# Reading a nanobody interface on a Helicobacter pylori endonuclease

The target is a restriction endonuclease from Helicobacter pylori, or possibly one domain of it. The modelled site spans helices, strands and nearby loops, and mixes charged side chains with hydrophobic ones.

Target sequence: MSEISTYKLIKEKLQAIPNLRHKGSLFEKLSRRFLLEHDSANEYESIKLWSDWELRGNKGDRGIDMVITTTSKEYIAVQCKFHQDSISLNDISTFLSRLQAGVDEVRFKKGIIISTSHLTRAVLEEIEQIRKSKGIDIVEISEEDFILRLIGKSLIPRKLKANSPYAIRKSHAPTK

The starting binder is a nanobody of 112 residues: EVQLVESGGGLVQAGGSLRLSCVASGITISFRSMAWYRQPPGNERDWVATIYPRIPLYADSVKGRFTVSRDNAKNTLYLQMNSLEPEDTATYYCWDRFLGIWGQGTLVTVSS

This is the structural model for those sequences.
Amino acid sequence: MSEISTYKLIKEKLQAIPNLRHKGSLFEKLSRRFLLEHDSANEYESIKLWSDWELRGNKGDRGIDMVITTTSKEYIAVQCKFHQDSISLNDISTFLSRLQAGVDEVRFKKGIIISTSHLTRAVLEEIEQIRKSKGIDIVEISEEDFILRLIGKSLIPRKLKANSPYAIRKSHAPTK
Amino acid sequence: EVQLVESGGGLVQAGGSLRLSCVASGITISFRSMAWYRQPPGNERDWVATIYPRIPLYADSVKGRFTVSRDNAKNTLYLQMNSLEPEDTATYYCWDRFLGIWGQGTLVTVSS
């Protein structure tokens, strides 16, 4: 099966998951696998969920799903968007605001948006404006790059593999 | 090792055209955010264009004159530059946004 055919099948299986919370949780797990296997992952000291990130203080989770701490103690904010339509400014405005504001004395060097769709032109223009005005680099990782790289690294979970009759199950809900 | 190698620069008359190439090795550029920057003599690097997975964005100074594209089969990013002006004189760099990796640059000189 070609990588393109495998990608399409995995996308269909992800979209067919009926429980919206399960979809989101699985997508976060896949995103974490992708980030750990990315070419620059050797610069990453840790990848923590927002709720587990010790420097968040008492701030609630409002658009940042994970924080990467680099080996040089820089912080990268990550948002994972499992989304069927294109991602508008409204969909990520809280992430962009939190990224630019930081947390207490902590400032984010970079932002990463991983999605199952793509960013609108308005979002891309805002990303370029933020880079120009604030020096914060915001990276889009498209679904195609994300899924195809996971396939190439053989990191796709068994339940999402082609021809598995049990690819979509709720019997093993992730724990937080 | 990831490498980005630019080519296609040279001397051109104002109003002319050039196409720059950036050949990538060690990464696949399909669906990646890749960019062109330029550094005019004695100045800092300026953003020129970014190609995102679906659409490109351009700096106002080059909009309508420059086109960024990629050939996935050749793993190559292109910058088509038309209606060149003397102020377009610069060393042009390709850049991978995710890895933060730059090419060596290719010099474009536009004579009036």
């Amino acid at each position: 099966m070609s990588e393109i055919s495998t990608y399409k099948l995995i996308k269909e299986k992800l979209q067919a998951i009926p429980n919206l919370r399960h979809k989101g949780s699985l997508f976060e797990k896949l995103s974490r696998r992708f980030l750990l296997e990315h070419d620059s992952a050797n610069e990453y000291e840790s990848i923590k969920l927002w709720s587990d990130w010790e420097l968040r203080g008492n701030k609630g989770d409002r658009g940042i799903d994970m924080v990467i701490t680099t080996t040089s103690k820089e912080y990268i904010a990550v948002q994972c968007k499992f989304h069927q339509d294109s991602i508008s400014l409204n969909d990520i405005s809280t992430f962009l605001s939190r990224l630019q504001a930081g947390v207490d004395e902590v400032r984010f060097k970079k932002g990463i948006i991983i999605s199952t769709s793509h960013l609108t032109r308005a979002v891309l223009e805002e990303i370029e404006q933020i880079r120009k005005s604030k020096g914060i680099d915001i990276v889009e990782i498209s679904e195609e790059d994300f899924i195809l790289r996971l396939i190439g690294k053989s990191l796709i979970p068994r339940k999402l593999k082609a021809n598995s009759p049990y690819a979509i199950r709720k019997s093993h809900a992730p724990t937080k | 090792e990831v490498q980005l190698v630019e080519s296609g620069g040279g001397l051109v008359q104002a109003g002319g055209s050039l196409r720059l190439s950036c050949v990538a090795s060690g990464i696949t550029i399909s669906f990646r955010s890749m960019a062109w920057y330029r550094q005019p003599p004695g100045n800092e690097r300026d953003w020129v264009a970014t190609i995102y997975p679906r659409i490109p964005l351009y700096a106002d100074s080059v909009k309508g004159r420059f086109t960024v594209s990629r050939d996935n089969a050749k793993n190559t990013l292109y910058l088509q530059m038309n209606s060149l002006e003397p102020e377009d004189t610069a060393t042009y760099y390709c850049w991978d946004r995710f890895l933060g990796i730059w090419g060596q640059g290719t010099l474009v000189t536009v004579s009036s």

Numbering runs sequentially along each chain, without an antibody scheme. Structures and the effects of each change are inferred from computer predictions, not measured. Every variant is built on, and compared with, the best design so far, called the parent.

## Around the target's E128, D145 and V139

The binder's S30, in CDR1, only grazes target D145, while its T50, in CDR2, hydrogen bonds to target E128. Is predicted binding worse or better with S30Y/T50N?

Much worse. No reliable pose emerges, and the parent stays. Asparagine may miss the bond to E128, or tyrosine may crowd the edge of the site; the pair cannot tell us which.

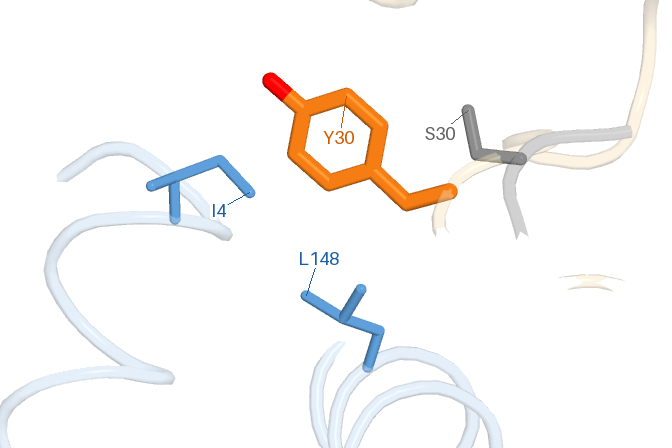
S30Y near target I4 and L148, with the old side chain gray, the new one orange and target residues blue, as in all close-ups. Only one of the repeated predictions is pictured each time, with dashes for its possible hydrogen bonds; the discussion ignores those that don't recur across predictions.

The binder's F31, in CDR1, rests on target E144 and D145 and makes a backbone hydrogen bond to S142. Is the F31Y variant predicted to bind better than, worse than or the same as the parent?

Better, and it becomes the parent. Y31 keeps the packing on E144 and D145 and reaches target L148, while binder Y52 gains packing on target E128. A hydroxyl may make the ring more comfortable beside these acidic residues.

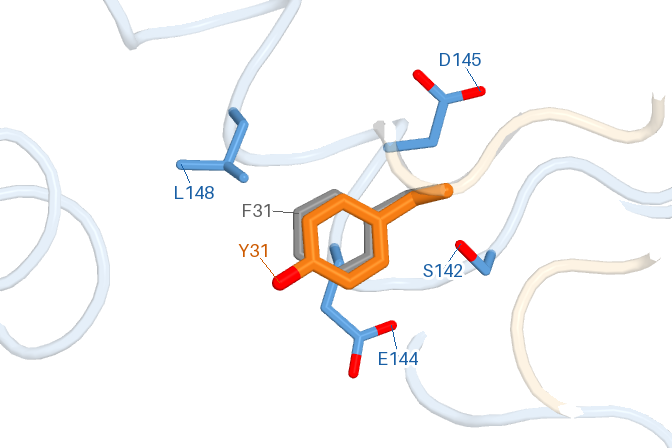
F31Y with target S142, E144, D145 and L148.

In CDR3, binder R97 forms salt bridges with target E128 and D137 and touches V139, but lies near the positive R131. Binder F98 sits against target F34, L35, H38, V139 and I141. Would R97N/F98Y bind better or worse in the model?

Better, so both changes carry forward. N97 hydrogen bonds to the backbone of target I138. Y98 keeps the ring's contacts except L35 and makes a backbone hydrogen bond to target K110. Binder R32 gains a salt bridge with target D39, and binder W95 replaces W47 against target R131. Relief of charge repulsion may outweigh the lost salt bridges, though neither change can claim the gain alone.

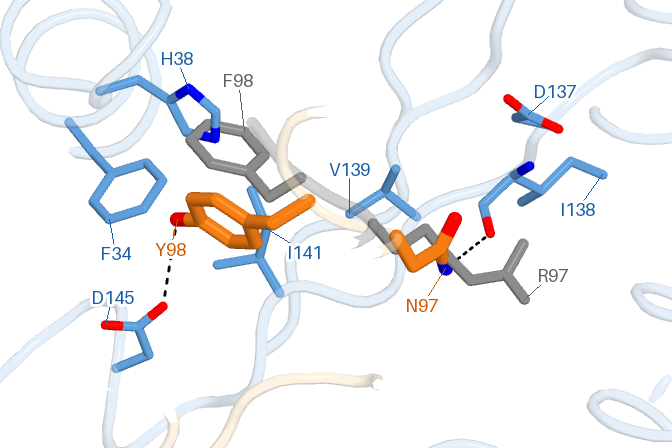
R97N/F98Y with target residues including F34, H38, D137, I138, V139 and I141.

## CDR2 and the target's R121–E128 helix

Binder Y31 lies on target E144, D145 and L148, with a backbone bond to S142. Binder I55, in CDR2, leans on target R121 and L124. What is the expected effect of Y31F/I55N on binding?

A sharp decline, with no dependable pose, so the parent stands. Phenylalanine already sat at position 31 in the starting complex, which casts suspicion on the polar residue at 55.

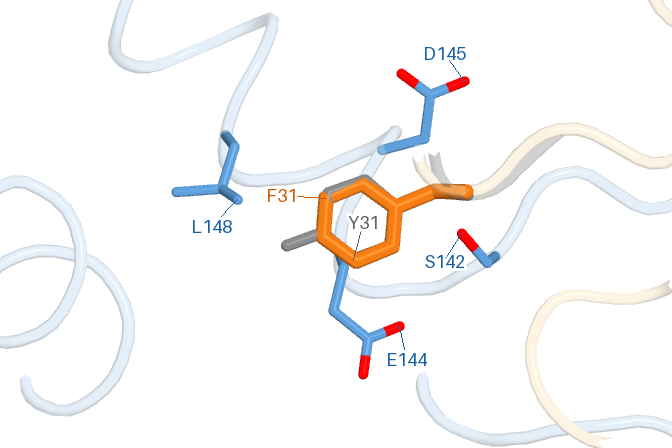
Y31F, laid onto the parent's pose, with target S142, E144, D145 and L148.

Now consider binder I55 by itself, again starting from its contact with target R121 and L124. Is modelled binding worse or better with I55N?

Far worse, and it is dropped. The model cannot place this variant with confidence either, so I55N is enough to explain the previous result. Leucine and the carbon stem of arginine offer a greasy surface, which probably suits isoleucine much more than an amide that needs hydrogen-bond partners.

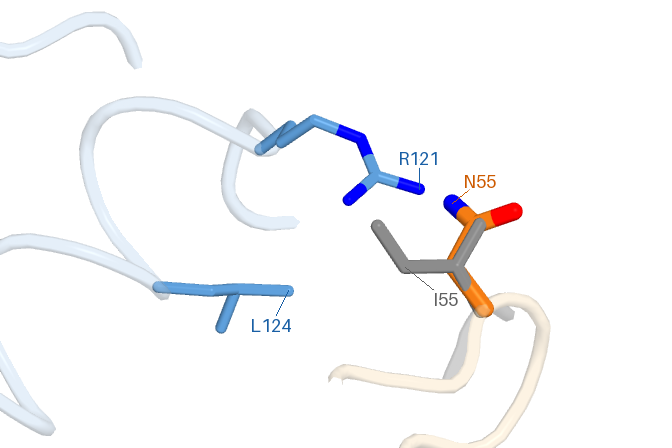
I55N, laid onto the parent's pose, with target R121 and L124.

Binder L57 lies along the same helix, touching target R121, L124 and E125. Is L57F predicted to be better than, worse than or level with the parent?

Much worse, with no trustworthy pose, and L57 stays. Both side chains are hydrophobic, so the likely problem is shape: a broad, rigid ring may not fit where leucine does.

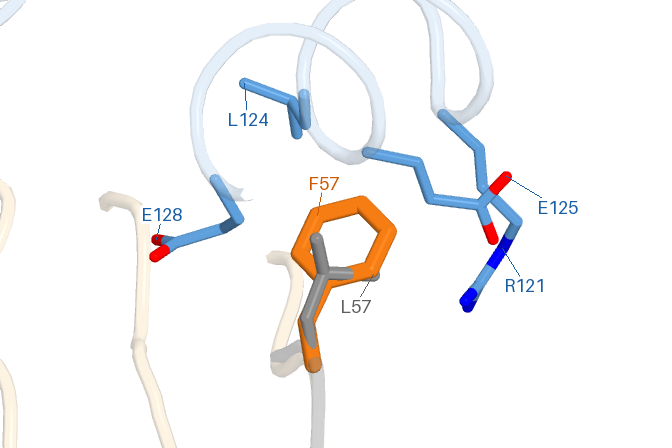
L57F, laid onto the parent's pose, with target R121, L124, E125 and E128.

Binder Y52 covers target L124 and E128 and hydrogen bonds to E128. Binder R54 both packs against and hydrogen bonds to target H118. Would Y52P/R54Y be expected to bind better or worse?

Far worse. No convincing complex forms, and the pair is discarded. Proline lacks the ring and hydroxyl and could bend CDR2, although tyrosine at 54 may also contribute.

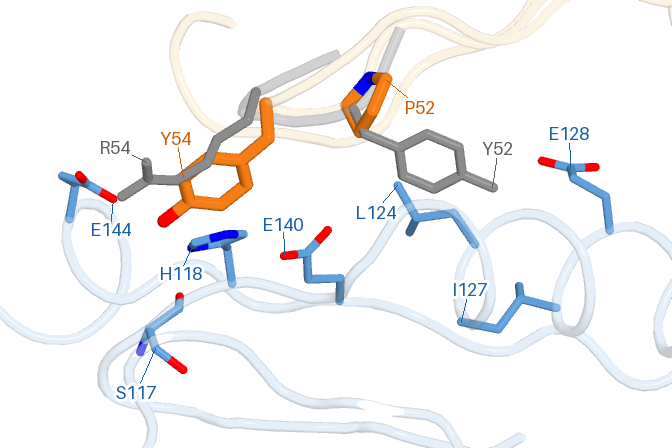
Y52P/R54Y, laid onto the parent's pose, with target residues including H118, L124 and E128.

Binder P56 only brushes target R121. What effect should P56I have on predicted binding?

Essentially none, and the parent is kept. I56 makes the same glancing contact, so this side chain probably contributes little, despite lying between two sensitive neighbours.

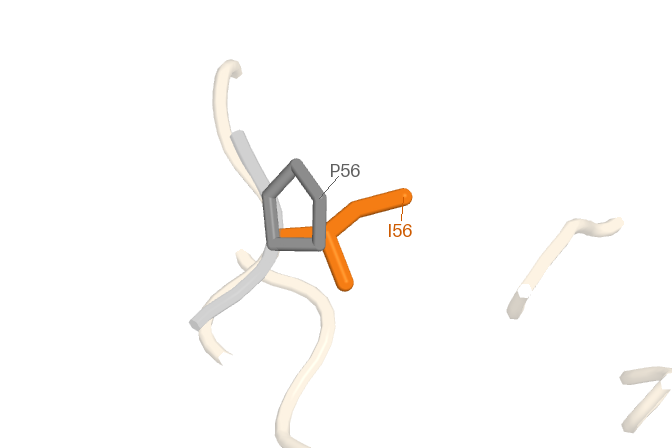
P56I, with no target residue close enough to be drawn.

Return to binder Y52, on target L124 and E128, and binder R54, on target H118. Is computed binding worse or better with Y52H/R54T?

Much worse, so neither change is kept. H52 still touches L124 and T54 still touches H118, but both hydrogen bonds disappear, along with the packing of position 52 on E128. Binder Y31 also loses target L148. The shorter side chains probably cannot reach their polar partners, though their separate effects are unknown.

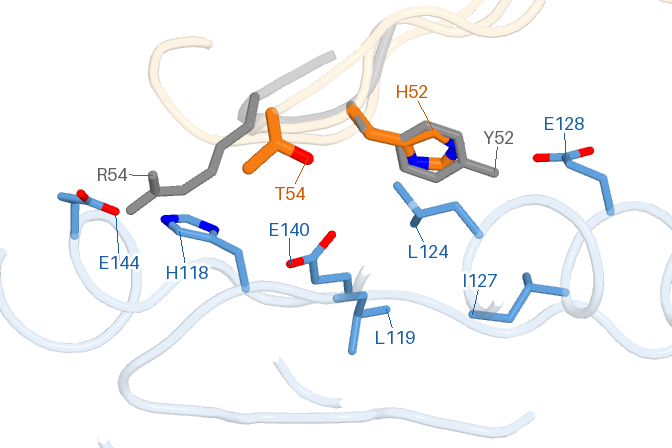
Y52H/R54T with target residues including H118, L124 and E128.

## The three loops across the site

Binder Y31 contacts target S142, E144, D145 and L148. Binder Y98 sits against target F34, H38, V139 and I141, with a backbone bond to K110. Is Y31N/Y98L predicted to bind better than, worse than or the same as the parent?

Better, and this is the new parent. N31 only skims S142, E144 and D145. L98 keeps H38, V139 and the K110 bond, gives up F34 and I141, and adds target S40. Binder R32 is also no longer close to the like-charged target R149. The contacts do not clearly explain the gain, but evidently neither position requires an aromatic ring.

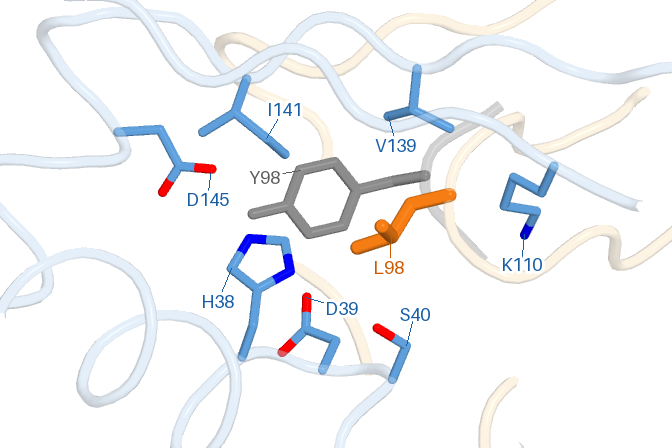
Y98L with target residues including H38, S40, K110, V139 and I141.

Binder I27, in CDR1, makes only faint contact with target D39, and binder R54 rests on target H118. Would I27K/R54S bind better or worse in the model?

Far worse, and the parent remains. K27 forms a salt bridge with D39, but binder R32 loses its own, and S54 still touches H118. Binder L57 loses target R121, W47 replaces W95 against target R131, and binder N97 gains contacts with target K110 and D137. The new salt bridge may merely displace an existing one, and shortening residue 54 may carry its own cost.

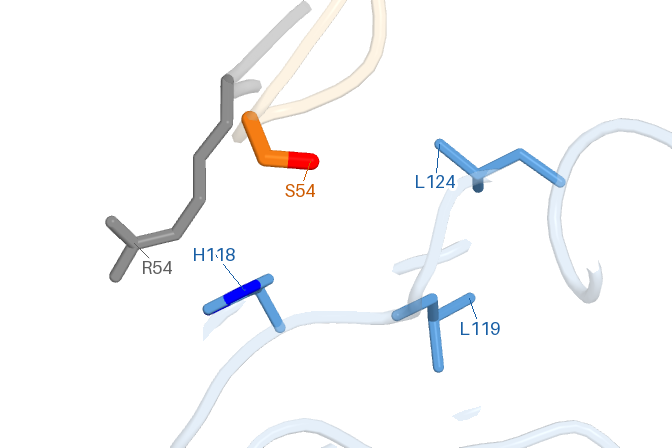
R54S with target H118, L119 and L124.

Binder P56 grazes target R121, while binder L57 spans target R121, L124 and E125. What is the expected effect of P56T/L57V on binding?

A large loss, so the pair is set aside. The pose shifts, T56 has no stable contact, and V57 no longer reaches E125. Binder R32 loses target D39, and binder P53 loses target E140 and S142. Since position 56 tolerated isoleucine, the short valine is the likelier cause, though threonine is not cleared.

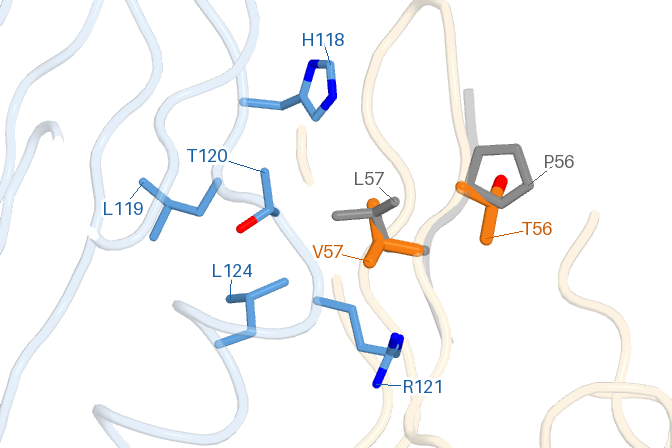
P56T/L57V, with the old binder laid onto the new pose, near target H118, R121 and L124.

Binder N97 hydrogen bonds to the backbone of target I138 and touches V139. Is predicted binding worse or better with N97W?

Much worse, with no reliable pose, and N97 stays. Tryptophan probably cannot reproduce that bond, and its rigid bulk may clash where the flexible arginine once fitted.

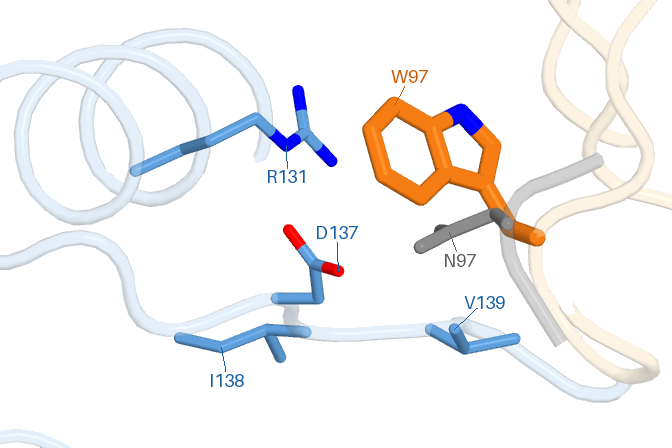
N97W with target R131, D137, I138 and V139.

Binder L57 meets target R121, L124 and E125, and binder N97 meets target I138 and V139. Is L57W/N97K expected to bind better than, worse than or the same as the parent?

Far worse. The model finds no secure placement, and the parent holds. Tryptophan may repeat the trouble phenylalanine had at 57, while lysine would restore a positive charge near target R131. Either could be responsible.

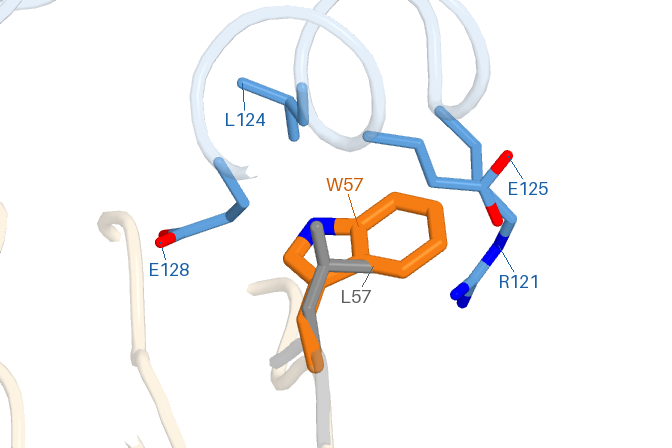
L57W, laid onto the parent's pose, with target R121, L124, E125 and E128.

In CDR1, binder I27 lightly touches target D39, and binder S33 lightly touches target E140. Would I27L/S33L be predicted to bind better or worse?

Much worse, with no dependable pose, so it is not adopted. Such slight contacts explain little. Leucine may be too large at 33, or either change may disturb the loop's shape.

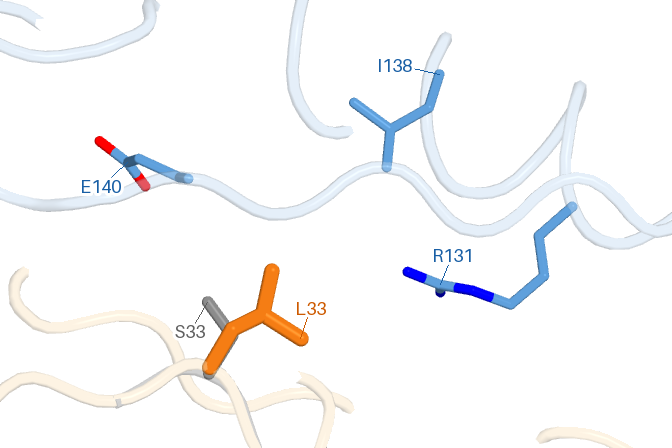
S33L, laid onto the parent's pose, with target R131, I138 and E140.

## The whole interface

The best design overall is the one reached with Y31N/Y98L, which differs from the start by F31N/R97N/F98L. It has a confidently modelled interface and is predicted to bind far better than the starting nanobody.

Final sequence: EVQLVESGGGLVQAGGSLRLSCVASGITISNRSMAWYRQPPGNERDWVATIYPRIPLYADSVKGRFTVSRDNAKNTLYLQMNSLEPEDTATYYCWDNLLGIWGQGTLVTVSS

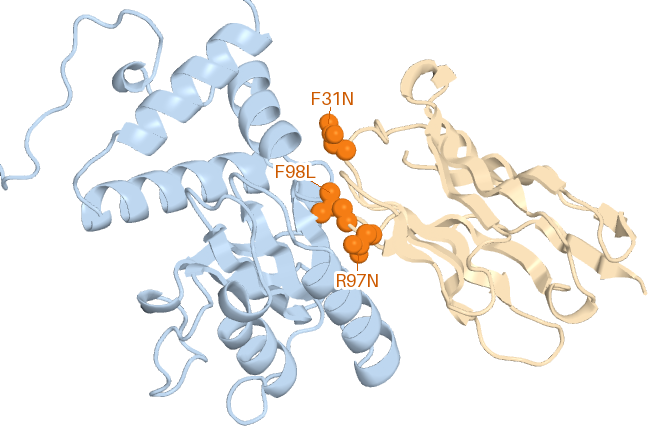
The final complex, with the target pale blue, the binder pale orange and side chains that differ from the start as orange spheres.

Against the target's R121–E128 helix, the predictions favor closely fitted hydrophobic side chains: isoleucine at binder position 55 and leucine at 57. They also favor keeping T50 and Y52 as hydrogen-bond partners for target E128, and R54 against target H118, although these were changed only in pairs.

Along the target's D137–V139 strand, the favored combination is a small, neutral hydrogen-bonding residue at binder position 97 and leucine at 98, with binder W95 against target R131 and D137. Binder R32 and L99 engage the target's D39–S40 loop. Position 31 needs no large ring in this combination, and 56 accepts proline or isoleucine.

The clearest things to avoid, according to the predictions, are a polar amide at 55 and aromatic bulk at 57 or 97. An added salt bridge is no guarantee of progress, and even lightly touching CDR1 residues deserve caution.